Designing a minibinder against a Shewanella DP-EP family protein

The target, a DP-EP family protein from Shewanella: MDTYTFDVKVIVDSNSVPVFNYYAPGSDKPLTSEERVVTITGPSIIFYKLIETEFSPAGLKFVGAGFKTPFDGVIENVYVSDNGDTLVLEDLCVDTGTSNFQLLLKTTENNLTLMSPDPQVINKKK

The starting binder, 83 residues long: RFRFSPDANYVLFVLVFEDGGREREYVAATDLDDDASPLLASLRRAKERDGPVRLAPEEDRFIPDTPAARRVLAQVRAVLAEQ

Predicted structure:
């Protein structure tokens, strides 16, 4: 069982537009879109960990993932931790393919759903 | 319930299907600036492999009341209704 982890920082600018940045664990260097692509060849778990900053909306929590390519056979289960700071996706390696999904979050301030603007990509190869 | 910012340019749907005798749900998403063809192709493939796919009861789960969003929903409904 392989694991992949990304730290996620969400910053809302003066126009209330969310900006999503992704990091390797413990790094402060934003990953490029290519560096965020996960390629898996066996059963895997992917973690997204929400890192709050002073510029993040208060009470920001994950609520799930929105799939651009539902039913792709790559991601079979989606979980959110009890405190909402971790999104977990499980790939049980049933089929090959590509999953495209976006992160879904909610704020406590106005009960808005936020969606990451760029899809995350997981490629499953044999 | 999903509630979006006023500037939201995407749609979300809850899709329900049977997998191995169990009912499963996916939240499907598409950005309205992007081509919806991957989503529609994915739905057709799922219908062929796994059988009927339906929208969950609250089938209009998107905030933007725009022609583009309505068009995507209509395309999804058309694919789900195909034989």
């Amino acid at each position: 069982m392989d694991t992949y982890t990304f730290d996620v920082k969400v910053i809302v600018d003066s126009n209330s537009v969310p900006v999503f940045n992704y990091y390797a664990p413990g790094s402060d260097k934003p990953l490029t879109s290519e560096e965020r692509v996960v390629t898996i060849t066996g059963p895997s778990i992917i973690f997204y960990k929400l890192i709050e900053t002073e510029f993040s909306p208060a009470g920001l929590k994950f609520v799930g993932a929105g799939f651009k390519t539902p039913f792709d056979g790559v991601i079979e289960n989606v979980y959110v931790s009890d405190n909402g700071d971790t999104l977990v996706l499980e790939d049980l390696c049933v089929d090959t393919g590509t999953s495209n999904f976006q992160l879904l979050l909610k704020t406590t301030e106005n009960n808005l759903t936020l969606m990451s603007p760029d899809p995350q990509v997981i490629n499953k190869k044999k | 319930r999903f509630r979006f910012s006023p500037d939201a340019n995407y749609v979300l749907f809850v899709l329900v299907f049977e997998d191995g005798g169990r009912e499963r749900e996916y939240v499907a998403a598409t950005d309205l600036d992007d081509d919806a063809s991957p989503l529609l192709a994915s739905l057709r493939r799922a219908k062929e492999r796994d059988g009927p796919v339906r929208l969950a009861p609250e089938e209009d789960r998107f905030i933007p009341d725009t022609p583009a969003a309505r068009r995507v929903l209509a395309q999804v409904r058309a694919v789900l209704a195909e034989q």

The site centred on a target strand ending at F67 and the loop after it, which carried P70 and F71. The binder's second strand paired with the target through backbone hydrogen bonds from V27 and A29 to target F67, while side chains from the binder's sheet and first helix gathered around target P70 and F71. At a second patch, binder F2, R3, Y10 and L12 met target L104, T113 and M115.

Every structure and binding outcome here was computed, and none was measured. Each mutant was made from the best design so far, the incumbent, and compared with it. Edits always refer to binder residues.

1. Engineered into the starting design, F17->A + V53->I was predicted to tighten binding. Both positions, on the first and third strands, touched target F71 before and after. Removing a bulky ring while enlarging another nonpolar side chain may have given that phenylalanine a better fit, though neither edit could be credited alone. Both were carried forward.

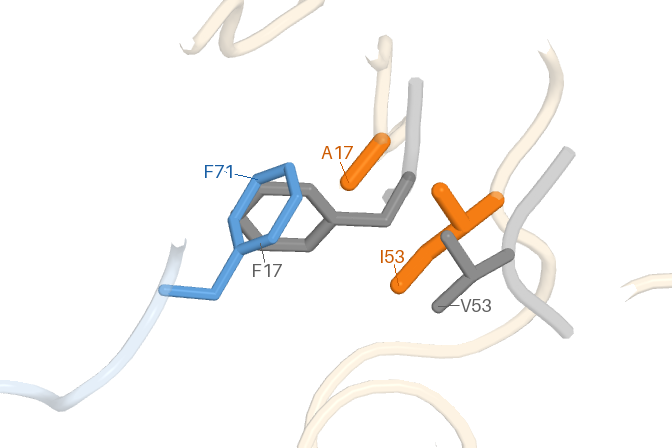
F17->A + V53->I beside target F71, with old side chains in gray, new ones in orange and target residues in blue. The close-ups each come from a single predicted structure, whose polar contacts are dashed; the text follows the consensus of the predictions, so the two can differ.

2. Y26->M + D34->W was expected to strengthen the complex. On the second strand, methionine kept the tyrosine's contacts with target F67, P70 and F71 but gave up its hydrogen bonds to the backbone of target I75 and E76. In a binder loop, W34 lay against target K68, replacing a salt bridge. Target F71 also gained binder R24 as a partner and lost A46. A flexible side chain at 26 may have suited this nonpolar surface better than a rigid ring. Both edits entered the incumbent.

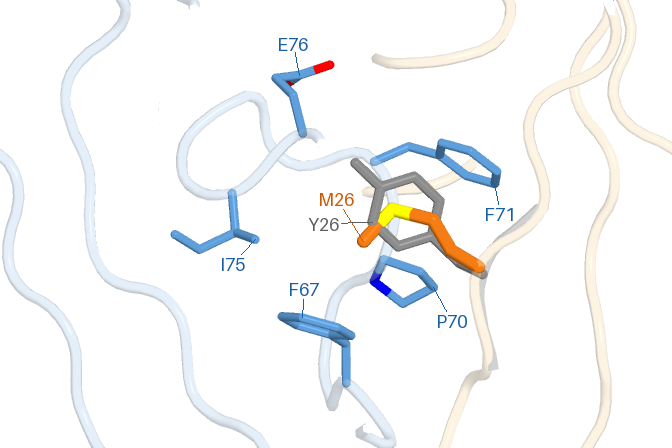
Y26->M among target F67, P70, F71, I75 and E76.

3. Modeling suggested that, upon M26->L, the binder retained its affinity. Leucine still met target P70 and F71 but exchanged target F67 for V78, and binder L15 lost touch with target P70. Either aliphatic side chain apparently filled the space adequately. The incumbent kept M26.

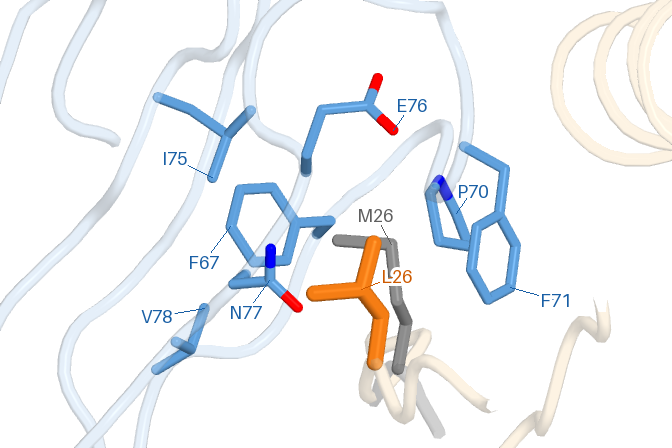
M26->L with target F67, P70, F71 and I75 through V78.

4. The P38->Y mutant's predicted affinity was maintained. In the first helix, proline only grazed target T69, and tyrosine did little more than brush target K68 and T69. A large ring probably added little at a rim position where it buried so little. P38 stayed.

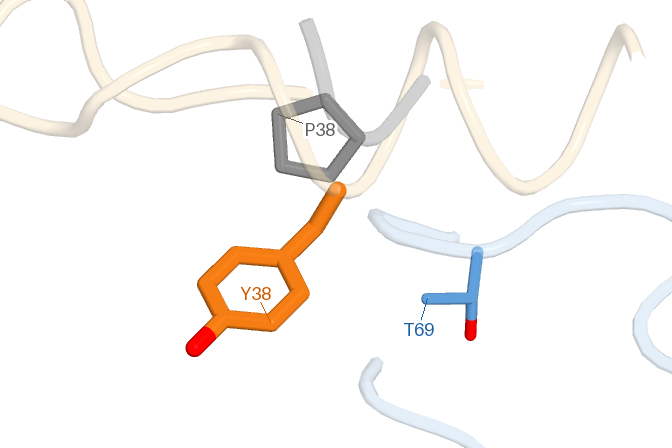
P38->Y near target T69.

5. Introduced into the incumbent, M26->Y + I53->L was predicted to loosen binding greatly. Tyrosine held on to target F71 but lost target F67 and P70, while L53 still touched F71. Binder L43 and A46 came into contact with that ring, whereas binder R24 lost both it and a hydrogen bond to the backbone of target E76. The pocket seemed to have repacked unfavorably, through either edit or both, and neither was kept.

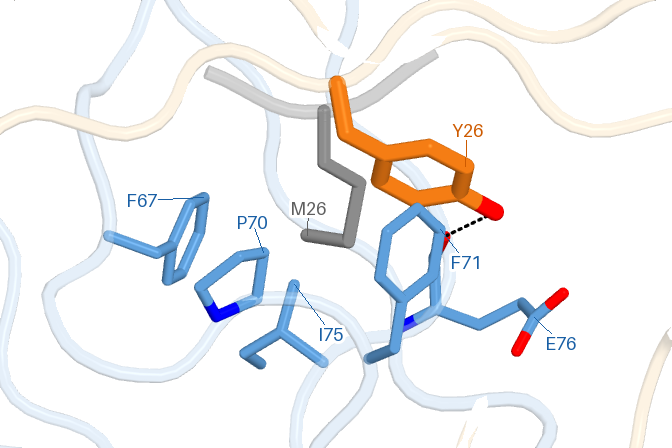
M26->Y beside target F67, P70, F71, I75 and E76.

6. A17->L was expected to strengthen the complex. Alanine and leucine both contacted target F71, so the partner was unchanged. The longer aliphatic side chain plausibly covered more of the ring, filling room that a methyl group had left empty. Because this edit came alone, the gain could be assigned to it, and L17 was carried forward.

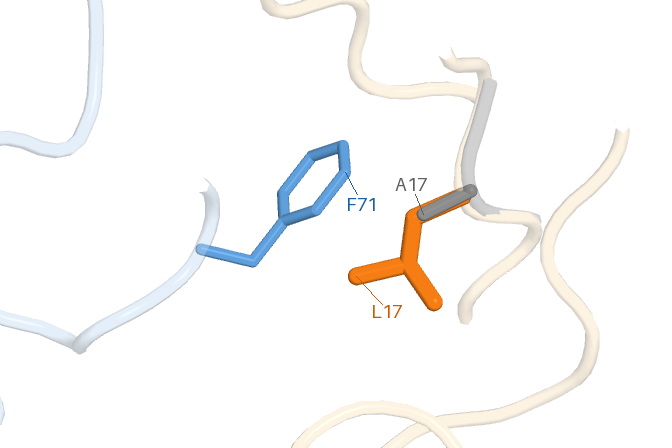
A17->L next to target F71.

7. Modeling suggested that, upon V27->A + A28->S, the binder lost much of its affinity. V27 had rested on target G66 and L104 and paired its backbone with target F67, but alanine only skimmed target A65 and F67. Serine scarcely reached target P70, where A28 had sat snugly. The binder shifted, parting its R3 from target L112 and its Y10 from target M115. Valine favors strands and serine is costly to bury, so either edit could have unsettled the pairing. Both were discarded.

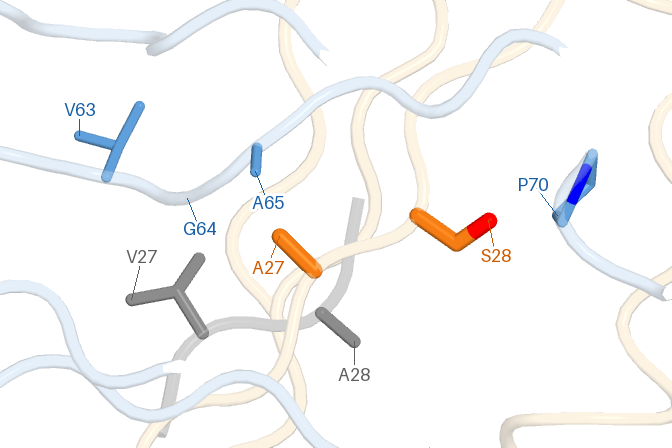
V27->A + A28->S, with the two binders superposed, near target V63, G64, A65 and P70.

8. The Y10->P + M26->Y mutant's predicted affinity decreased. Proline still touched target M115, but tyrosine at 26 lacked methionine's contact with target F67. Binder S42 lost its hydrogen bond to target P70, and binder R3 left target L112. New contacts, from binder F4 to target M115 and binder L43 to target F71, evidently did not compensate. Proline, lacking an amide hydrogen, may also have disturbed the first strand. The incumbent stood.

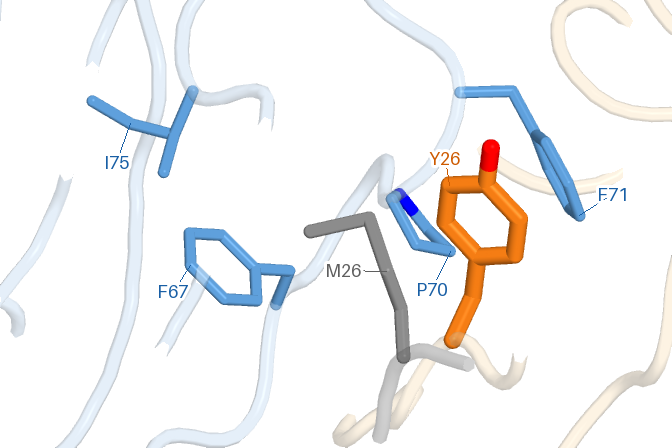
M26->Y with target F67, P70, F71 and I75.

9. Engineered into the incumbent, W34->D was predicted to tighten binding. Tryptophan had leaned on target K68, whereas the restored aspartate made no lasting contact, so the contacts did not explain the gain. A charged residue may simply have suited this loop near a lysine. The result also suggested that Y26->M had driven the improvement in mutant 2. D34 was carried forward.

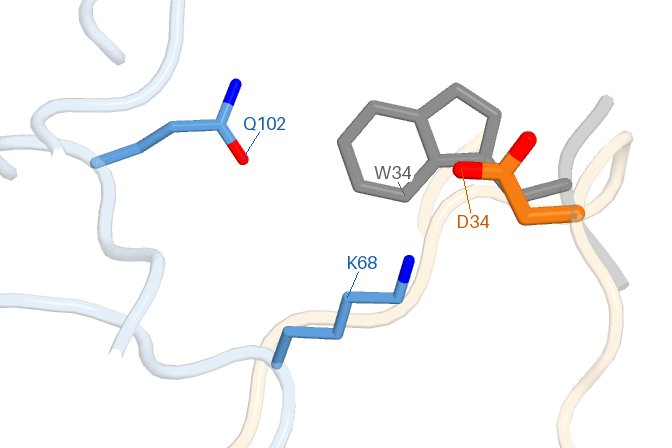
W34->D near target K68 and Q102.

10. F2->Y + M26->E was expected to weaken the complex. Near the binder's N terminus, the ring at position 2 moved from target L104 to T113. Glutamate touched target F71 and hydrogen-bonded to its backbone, but lost target F67 and P70. Placing a charge among nonpolar groups probably carried a cost, although the change at position 2 may have shared the blame. Neither edit was kept.

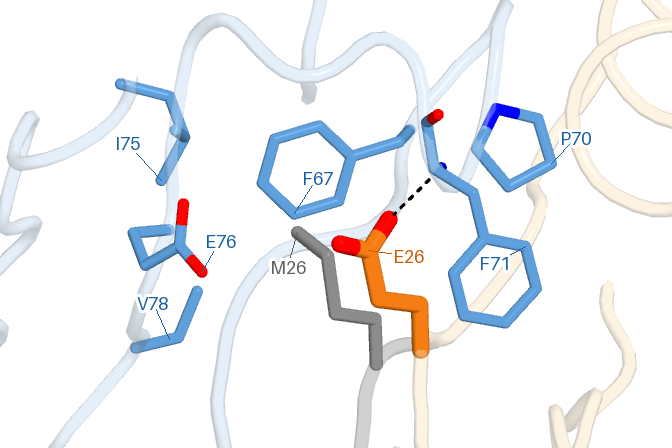
M26->E among target F67, P70, F71, I75, E76 and V78.

11. Modeling suggested that, upon S42->W + R45->H, the binder lost affinity. In the first helix, S42 had touched target T69 and hydrogen-bonded to the backbone of target P70. Tryptophan lay against target T69 and D72 without that bond. Position 45 had no persistent target partner as either residue, which made position 42 the likelier cause. The pair was dropped.

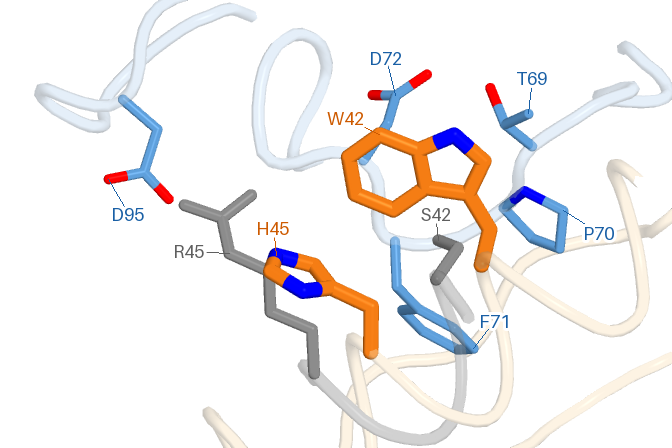
S42->W + R45->H with target T69 through D72 and D95.

12. The S42->L mutant's predicted affinity decreased. Leucine spread across target T69, P70, F71 and D72, and binder R3 picked up target N111, yet the serine's hydrogen bond was gone. As with tryptophan, added bulk seemed a poor substitute for a small hydroxyl that satisfied a backbone carbonyl. S42 stayed.

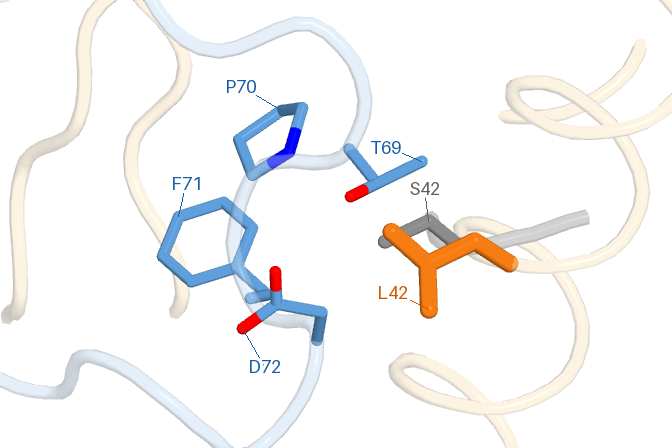
S42->L beside target T69, P70, F71 and D72.

13. Built into the incumbent, L17->V + M26->F was predicted to loosen binding. Valine still met target F71. Phenylalanine kept methionine's partners and added target I75 and E76, while binder R3 lost target L112. Touching more residues did not ensure a better fit: the ring may have crowded the pocket, or the shorter valine may have underfilled it. Neither edit was retained.

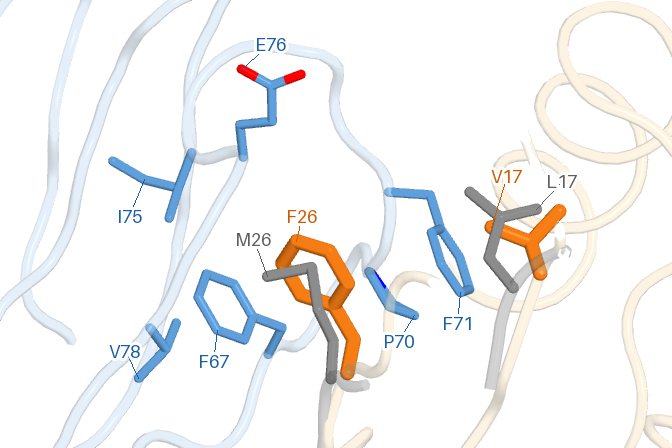
L17->V + M26->F among target F67, P70, F71, I75, E76 and V78.

14. F4->V was expected to leave the strength of the complex about unchanged. In the N-terminal loop, both side chains rested on target T113, and binder Y10 gained a contact with target Q102. An aromatic ring appeared unnecessary here, but with no clear gain the incumbent kept F4.

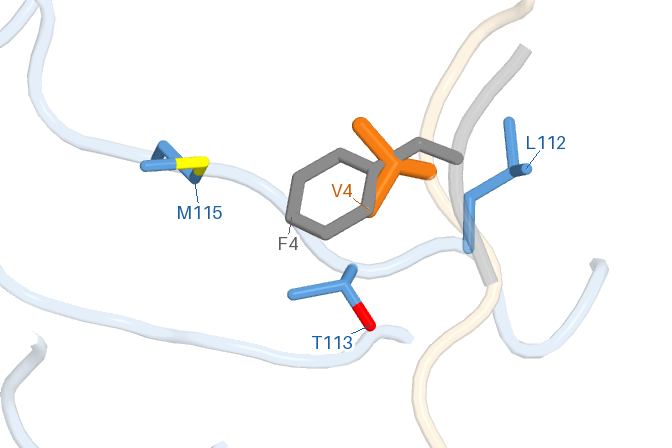
F4->V near target L112, T113 and M115.

15. Modeling suggested that, upon F2->N + M26->Y, the binder's affinity fell sharply. Asparagine found no stable partner where F2 had covered target L104, and tyrosine again missed target F67. The binder changed pose, its R3 leaving target L112 and its L17 and R24 leaving target F71, although its L43 now reached that ring. Disturbing both nonpolar patches at once may account for the size of the loss. The edits were rejected.

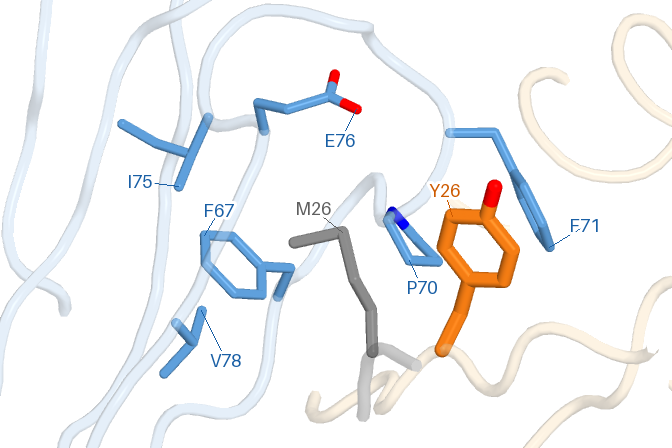
M26->Y among target F67, P70, F71, I75, E76 and V78.

16. The F4->I mutant's predicted affinity was maintained. Isoleucine kept the contact with target T113, while binder R3 reached target N111 and binder Y10 reached target Q102. Together with the valine result, this suggested that position 4 tolerated nonpolar side chains of different sizes. The incumbent was unchanged.

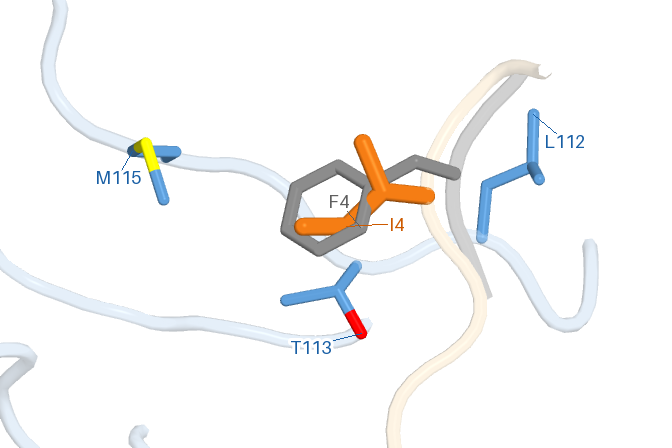
F4->I beside target L112, T113 and M115.

The best design overall was mutant 9: RFRFSPDANYVLFVLVLEDGGREREMVAATDLDDDASPLLASLRRAKERDGPIRLAPEEDRFIPDTPAARRVLAQVRAVLAEQ

It differed from the start by F17->L + Y26->M + V53->I and was predicted to bind far better, with a confidently modelled interface.

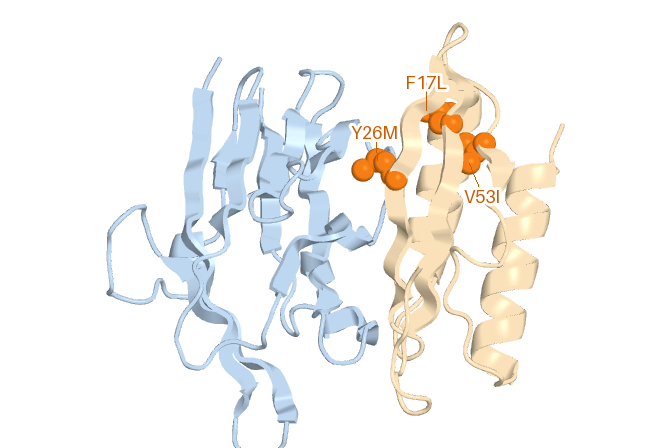
The whole final complex, with the target in pale blue, the binder in pale orange and the side chains that differ from the start as orange spheres.

Taken together, the predictions favored an aliphatic pocket around target F71, lined by binder L15, L17, M26 and I53. Leucine did better than alanine at 17, and methionine and leucine did about equally well at 26. Mutants that put an aromatic or charged residue at 26 all fared worse, although each carried a second edit. Isoleucine at 53 was likewise never tested alone.

The favored designs also kept V27 and A28 in the strand that paired with target F67, a small hydrogen-bond donor at 42 for the backbone of target P70, and F2 against target L104. Aspartate was preferred to tryptophan at 34, while positions 4 and 38 tolerated the substitutions tried. The predictions argued against bulk at 42 and, less certainly because the edits were paired, against more polar residues at 2 or 28, a smaller side chain at 27 and proline at 10.